The target is a nucleoid-associated protein of the YbaB/EbfC family from Candidatus Firestonebacteria: MFDKMKQMYDLQKKAREIKKELEATIVNVEEAGGKIKIAMNGEFKLVSISIDPYFLAPERKIDLENAIKRVISNGVGQSQAASAGKMKELTKGMGLPNF

The starting binder is a 126-residue nanobody: QVQLVESGGGLVQAGGSLRLSCAASGNIFVVIAMGWYRQTPGSQRELVATISAKTLGTAGNTNYVDSVKGRFTISGDNAKNTVYLQMSSLKPEDTAVYYCNLEQFNLLSGRTYDYWGQGTQVTVSS

Predicted complex (target, then binder):
């Protein structure tokens, strides 16, 4: 009983550490020559977004929408790769059961 | 994510033996335990046997329901990701669908999840 409780405590602690590491993992992505910039973390949360005033004119609505779609798509892709690499590093040596 | 495939069931006469197998595959992280459960129509699924995985400093332990103690043995083969249930001295009341269970801890969610196989029929005739 105490061994299972300690195992669960250690696993919960490890899970919290992994969450912190993924939250701290940042990818930065740009589109439209740097006029659209985002930062996304390893849990796929947008941390920041920057839009150049050039895109605030009504005639640029479609271009802005397309640039946002591209930057988010690229951000998700880069965040997925960074998160996968970080997760592999953090779980090194963990594996299948040993009966 | 995790798939469990049971095999080894069938029809056997009372007093006979069967060996059930459960092969695990997929995204396996931290296994807490594996086990066998059984169910008859109209009843709740009941525990038959469990084996704790040796993970993060815990020793593997087995546990059995009283009605199968001395007749059934649970064991594992880490190389094949497989857990077995050796059933001996089978009785008609052992007739049931036997299900494999895997309990694992997901490091991303911080939660424990159960996975189940589709079941294998064991029928013991008198």
């Amino acid at each position: 009983m105490f061994d299972k409780m300690k195992q669960m405590y250690d696993l919960q602690k490890k899970a919290r550490e992994i969450k912190k590491e993924l939250e701290a993992t940042i990818v930065n992505v740009e589109e439209a020559g740097g006029k659209i910039k985002i930062a996304m973390n390893g849990e796929f949360k947008l941390v920041s977004i920057s839009i150049d005033p050039y895109f605030l004119a009504p005639e640029r609505k479609i271009d802005l929408e397309n640039a946002i779609k591209r930057v988010i798509s690229n951000g998700v892709g880069q965040s997925q790769a960074a998160s996968a690499g970080k997760m592999k590093e953090l779980t090194k040596g963990m594996g299948l059961p040993n009966f | 994510q995790v798939q469990l495939v049971e095999s080894g069931g069938g029809l056997v006469q009372a007093g006979g033996s069967l060996r059930l197998s459960c092969a695990a595959s997929g995204n396996i992280f931290v296994v807490i335990a594996m086990g066998w459960y059984r169910q008859t129509p109209g009843s709740q699924r009941e525990l038959v046997a469990t084996i704790s995985a040796k993970t993060l400093g815990t020793a593997g332990n087995t546990n059995y329901v009283d009605s199968v103690k001395g007749r059934f043995t649970i064991s594992g083969d880490n190389a094949k990701n497989t857990v077995y249930l050796q059933m001996s001295s089978l009785k008609p009341e052992d007739t049931a669908v036997y299900y494999c269970n895997l309990e694992q801890f997901n490091l991303l969610s911080g939660r424990t999840y159960d996975y189940w196989g589709q079941g294998t029929q064991v029928t013991v005739s008198s």

Residues are numbered sequentially along each chain, without an antibody numbering scheme. All structures and binding effects here are model predictions, and experiments might show otherwise.

The site combines a helical face of the target, including Q7, M8, L11, Q12, K14, A15 and I18, with M87 on a later helix and the tail from M94 to F99. The nanobody's CDR3 lies against the helices through F105, L107 and L108. CDR1, CDR2 and nearby framework residues meet the tail, where the target's F99 rests against the binder's M34, I51 and V83.

## Candidate 1: I32K/S52G/F105V

With I32K, S52G and F105V, predicted binding is reduced. The model cannot place this nanobody reliably, so there are no new contacts to inspect. In the starting design, F105 of CDR3 covers the target's M8, L11, Q12 and A15, a patch that valine may be too short to span. I32 in CDR1 only grazes the target, but a lysine there could sit unfavorably near the target's K4. S52 in CDR2 has little contact to lose. Any of these substitutions could contribute, and the starting design remains the running best.

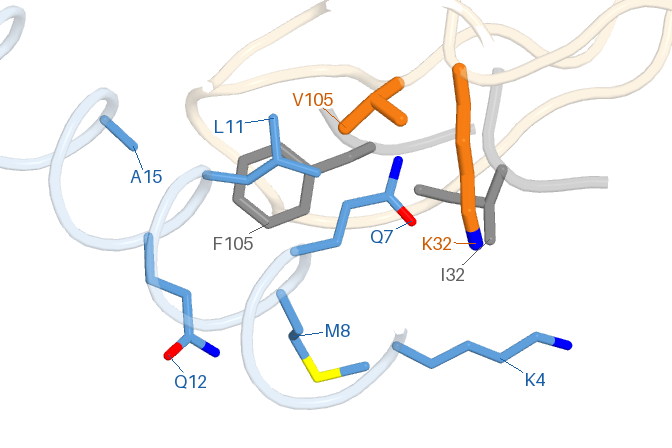
F105V and I32K near target K4, Q7, M8, L11, Q12 and A15, with old side chains in gray, new ones in orange and target residues in blue. These views use one predicted model apiece and draw its polar contacts as dashes; the description keeps to bonds found in a majority of the models.

## Candidate 2: A53S/L107F

A53S and L107F leave predicted binding essentially unchanged. In CDR3, L107 touches the target's K14, I18 and M94, and the larger phenylalanine extends to L11, A15 and T91. Position 53 in CDR2 stays marginal. The pose shifts, however, and the binder's K54 loses its backbone hydrogen bond to target N98. The gains and losses may cancel, and neither substitution is kept.

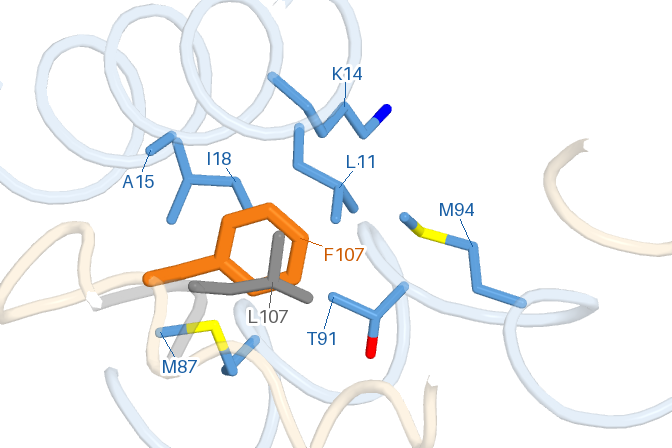
L107F among target L11, K14, A15, I18, M87, T91 and M94.

## Candidate 3: I32T/S109T/G110R

The combination of I32T, S109T and G110R is expected to enhance affinity. G110 in CDR3 offers only a backbone hydrogen bond to target Q12. Arginine keeps that bond, adds another to Q12, and lies along the target's A15 and R16, apparently tolerating the nearby positive charge. T32 settles against target Q7, which isoleucine only brushed, while position 109 makes no lasting contact either way. The arginine is a plausible contributor, though its effect is not isolated. All three substitutions enter the running best.

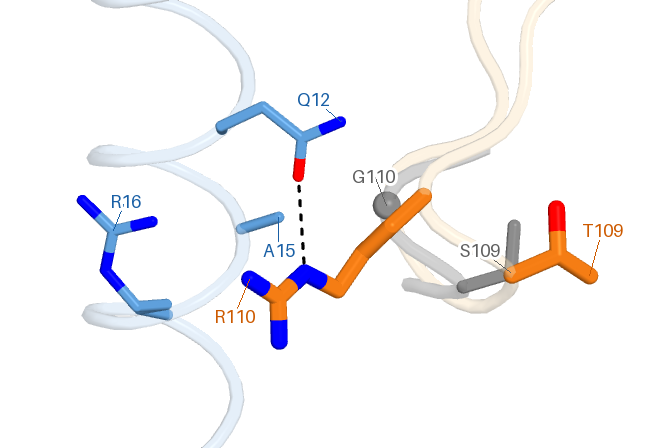
G110R and S109T, shown with target Q12, A15 and R16.

## Candidate 4: F29L/L107F

F29L together with L107F gives a predicted gain. F107 retains the leucine's contacts with target K14, A15, I18 and M94 and also reaches L11, M87 and T91. A broad aromatic ring suits this largely nonpolar surface. In CDR1, F29 only skims the tail, and L29 has no persistent contact. The pose shifts, bringing the binder's V31 and M34 against target L96.

Because L107F brought no net benefit in candidate 2, the gain may depend on F29L or on the changed background. Both substitutions are carried forward.

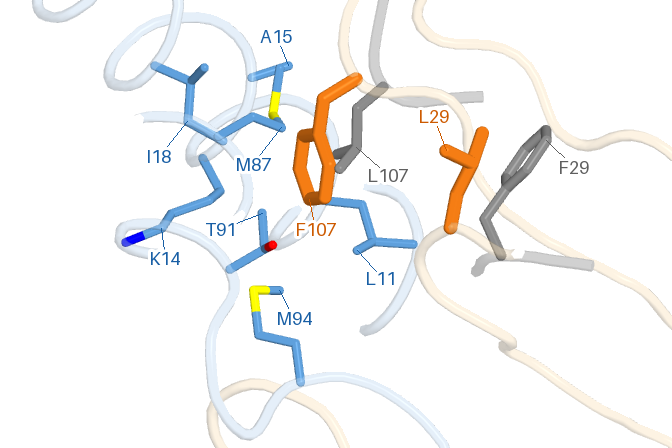
L107F and F29L, shown with target L11, K14, A15, I18, M87, T91 and M94.

## Candidate 5: L56G

Predicted binding is about the same with L56G. The CDR2 leucine touches the target's D10, K14 and M94, and glycine gives up those contacts. This suggests that the side chain contributes little overall, despite being at the interface. The running best keeps L56.

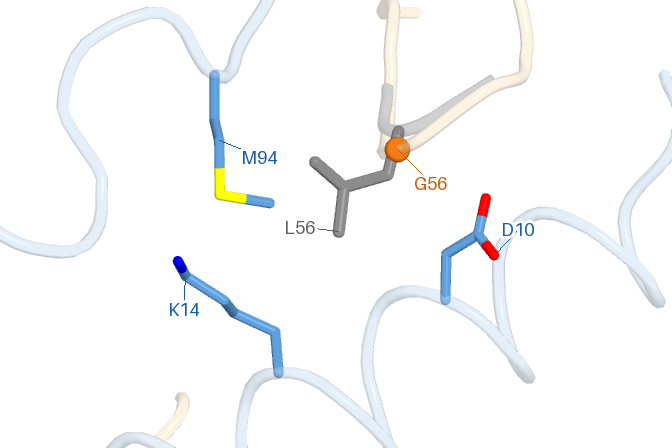
L56G beside target D10, K14 and M94.

## Candidate 6: V30A/F107L

V30A and F107L produce no clear change in predicted binding. Returning to leucine at 107 gives up target L11, M87 and T91. In CDR1, A30 replaces valine's packing against target T91 and M94 with a backbone hydrogen bond to M94. As the pose shifts, the binder's L29 takes up contact with T91 and M94. A closer CDR1 fit may offset the smaller CDR3 side chain, or both changes may be nearly neutral. The running best stands.

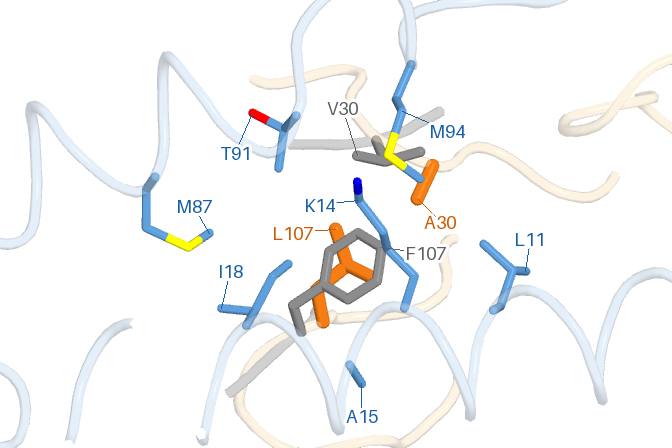
F107L and V30A, shown with target L11, K14, A15, I18, M87, T91 and M94.

## Candidate 7: I28L/L56V/F107S

The trio I28L, L56V and F107S brings a predicted loss. Of the broad target surface under F107, the small, polar serine touches only A15. V56 loses the leucine's contacts, and position 28 in CDR1 stays clear of the target. Since even glycine was tolerated at 56, the lost nonpolar coverage at 107 is the likeliest cause. None of these substitutions is adopted.

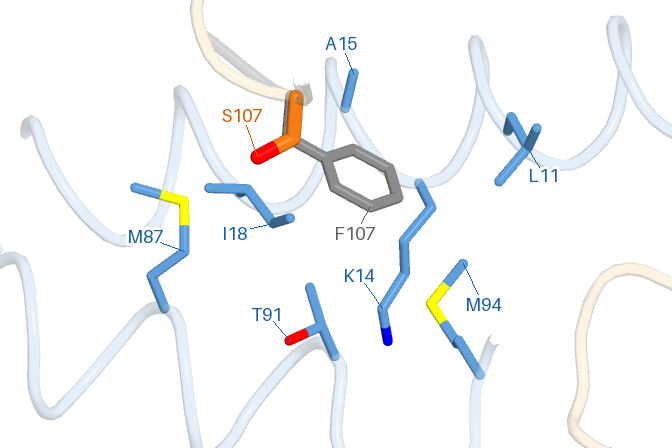
F107S facing target L11, K14, A15, I18, M87, T91 and M94.

## Candidate 8: I28L/F107E

Pairing I28L with F107E is expected to reduce affinity sharply. No dependable binding pose emerges. Glutamate would put a charge against the target's L11, I18, M87 and M94, where shedding its water would be costly even with K14 nearby. With I28 making no sustained contact beforehand, F107E is the stronger suspect. The running best is unchanged.

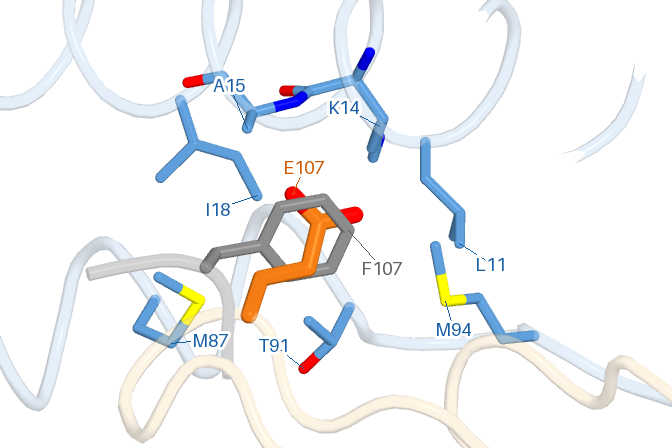
F107E, shown with target L11, K14, A15, I18, M87, T91 and M94.

## Candidate 9: V30A/T55I

With V30A and T55I, predicted binding is improved. T55 in CDR2 touches only target Q7, whereas isoleucine also reaches L11 and M94, a nonpolar link between helix and tail. The pose shifts, and the CDR1 arrangement from candidate 6 returns: A30 hydrogen-bonds to the backbone of target M94, and L29 lies against T91 and M94. This time F107 is present too. Either substitution could account for the gain, and both join the running best.

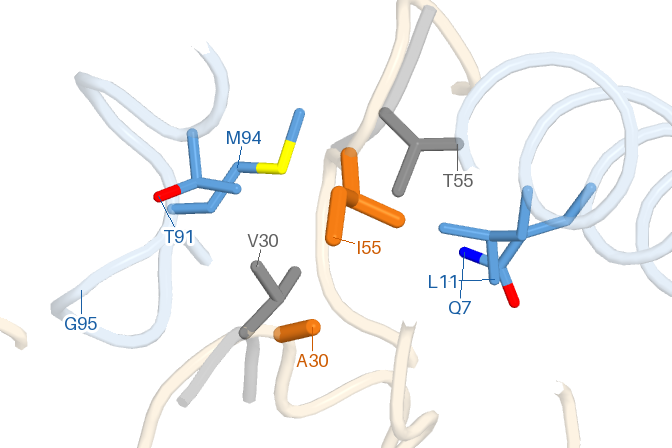
T55I and V30A near target Q7, L11, T91, M94 and G95.

## Candidate 10: R110E

R110E is expected to reduce affinity. Glutamate removes the like-charge pairing with target R16 and forms a salt bridge with target K19. But it loses the backbone hydrogen bond to Q12 and the packing against R16, and contacts along the tail rearrange. The arginine's fit along the helix seems to be worth more than the new charge pair, and R110 stays.

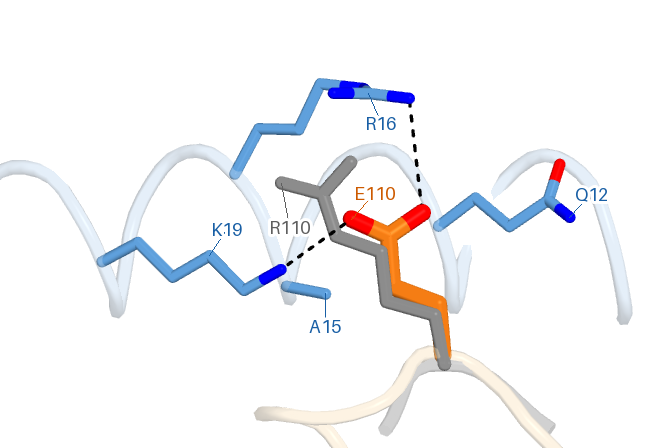
R110E beside target Q12, A15, R16 and K19.

## Candidate 11: I28L

On its own, I28L yields a predicted gain. In the current pose, I28 touches target L96, and leucine meets P97 instead. Moving the branch point of the side chain may improve the fit, though this small exchange does not fully explain the result. It does support the view that the losses in candidates 7 and 8 came from the other substitutions, although the background differed. L28 becomes part of the running best.

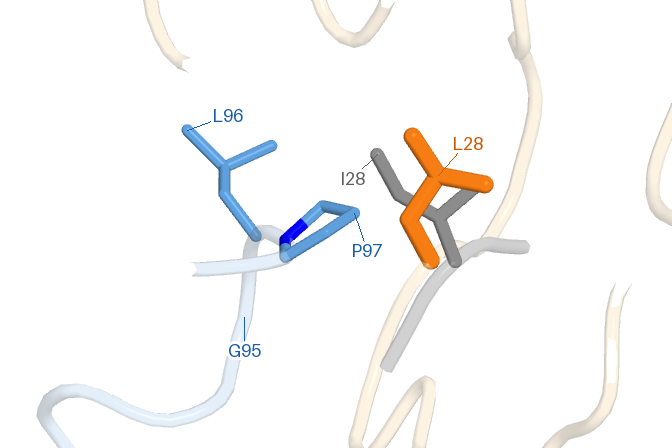
I28L next to target G95, L96 and P97.

## Candidate 12: T32V/R110D

Predicted binding is reduced by T32V and R110D. Valine touches target Q7 just as threonine does. Aspartate forms a salt bridge with target K19, and the binder's L108 gains a backbone hydrogen bond to that lysine, but position 110 loses Q12, A15 and R16. The resemblance to R110E points to the aspartate, without clearing T32V. Neither is retained.

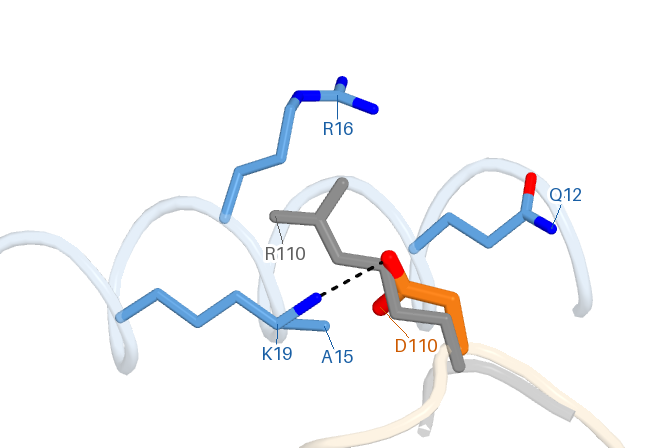
R110D beside target Q12, A15, R16 and K19.

## Candidate 13: F105M/R110K

F105M with R110K causes a large predicted loss. The model finds no convincing placement for the binder. Both original residues engage the target's Q12 and A15, so changing them together may loosen the same part of CDR3. Methionine lacks phenylalanine's rigid, flat ring, and lysine keeps arginine's charge without its broad hydrogen-bonding group. Their effects cannot be separated, and the running best keeps F105 and R110.

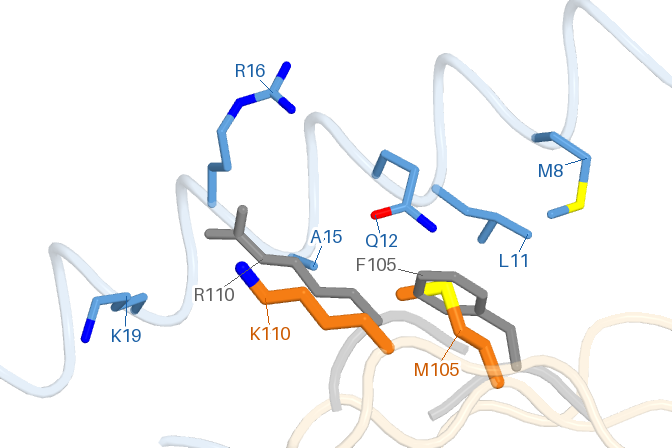
F105M and R110K, shown with target M8, L11, Q12, A15, R16 and K19.

## Candidate 14: L28F

The single substitution L28F is expected to lower affinity. The ring touches more of the target's tail, adding G95 and L96 to P97. Meanwhile, the binder's L29 and I55 lose contact with target M94, and A30 loses its backbone hydrogen bond to it. The extra bulk appears to disturb more useful interactions nearby, so L28 is retained.

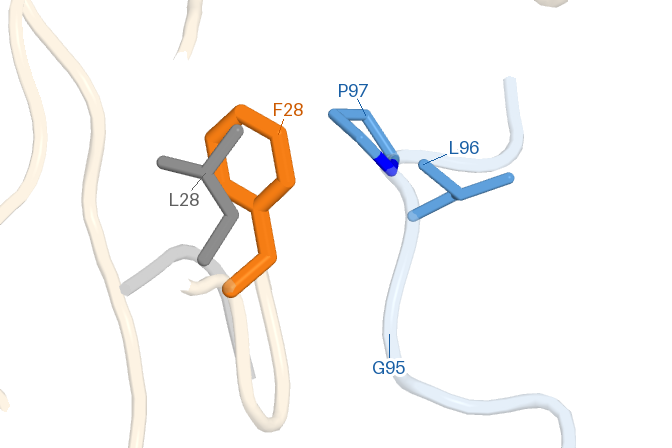
L28F against target G95, L96 and P97.

## Candidate 15: L28Y/V31L

L28Y and V31L together lead to a predicted loss. Tyrosine adds target L96 to the contact with P97, and position 31 moves from P97 to F99. The framework residue N78 loses a hydrogen bond to target N98. Larger CDR1 side chains may fit the tail poorly, in line with L28F, but either substitution could be responsible. Both are left out.

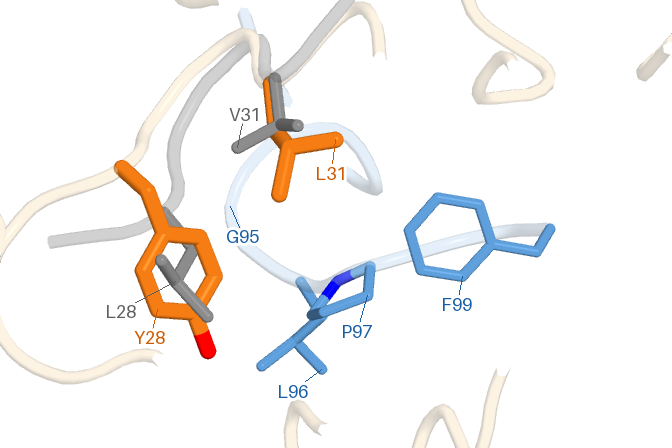
L28Y and V31L near target G95, L96, P97 and F99.

## Candidate 16: T58V/L108I

With T58V and L108I, predicted binding is effectively unchanged. T58 in CDR2 touches target K6 and Q7 and hydrogen-bonds to Q7. Valine cannot make that side-chain bond, but keeps the packing and adds target D3. I108 meets target M87 just as leucine does. These similarly sized replacements appear to be tolerated, and the running best stays as it is.

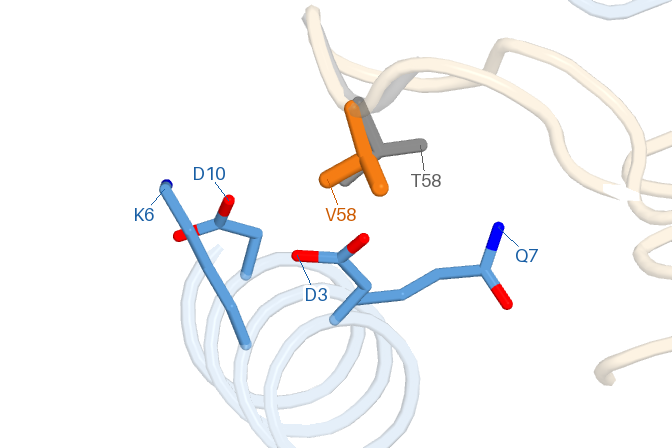
T58V near target D3, K6, Q7 and D10.

## The final design

The best design overall is candidate 11: QVQLVESGGGLVQAGGSLRLSCAASGNLLAVTAMGWYRQTPGSQRELVATISAKILGTAGNTNYVDSVKGRFTISGDNAKNTVYLQMSSLKPEDTAVYYCNLEQFNFLTRRTYDYWGQGTQVTVSS

It differs from the start by I28L/F29L/V30A/I32T/T55I/L107F/S109T/G110R. Its predicted binding is greatly improved, and the interface is modelled with confidence.

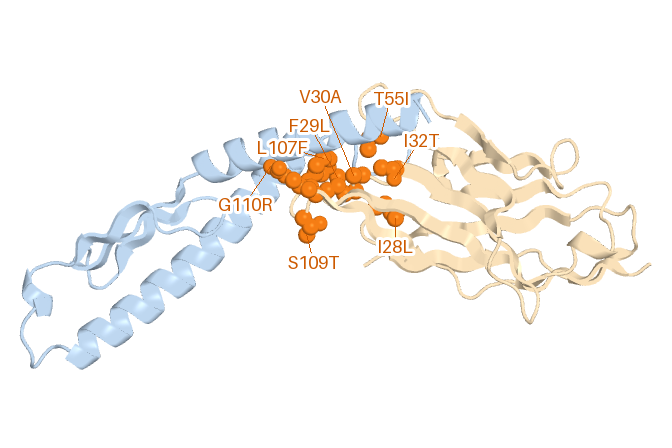
The final complex, with the target in pale blue, the binder in pale orange and side chains that differ from the start as orange spheres.

## What the target wants

The predictions favor a CDR3 that covers the helical face with large nonpolar side chains. F107 spans the target's L11, K14, A15, I18, T91 and M94. Leucine can serve there, while designs with serine or glutamate lose predicted affinity. F105 covers target M8, L11, Q12 and A15 and looks worth preserving, although it was never changed alone. At 110, arginine is favored over acidic residues, even though they can pair with target K19.

Along the tail, the predictions favor modest aliphatic side chains. Leucine at 28 sits against target P97, while L29, the A30 backbone and I55 gather around target M94. The binder's M34, I51 and V83 meet target F99, though their importance is untested. Positions 56, 58 and 108 appear more forgiving.

The changes to avoid, by these predictions, are a small polar or charged residue at 107, an acid at 110, replacing F105 and R110 together, and aromatic bulk at 28.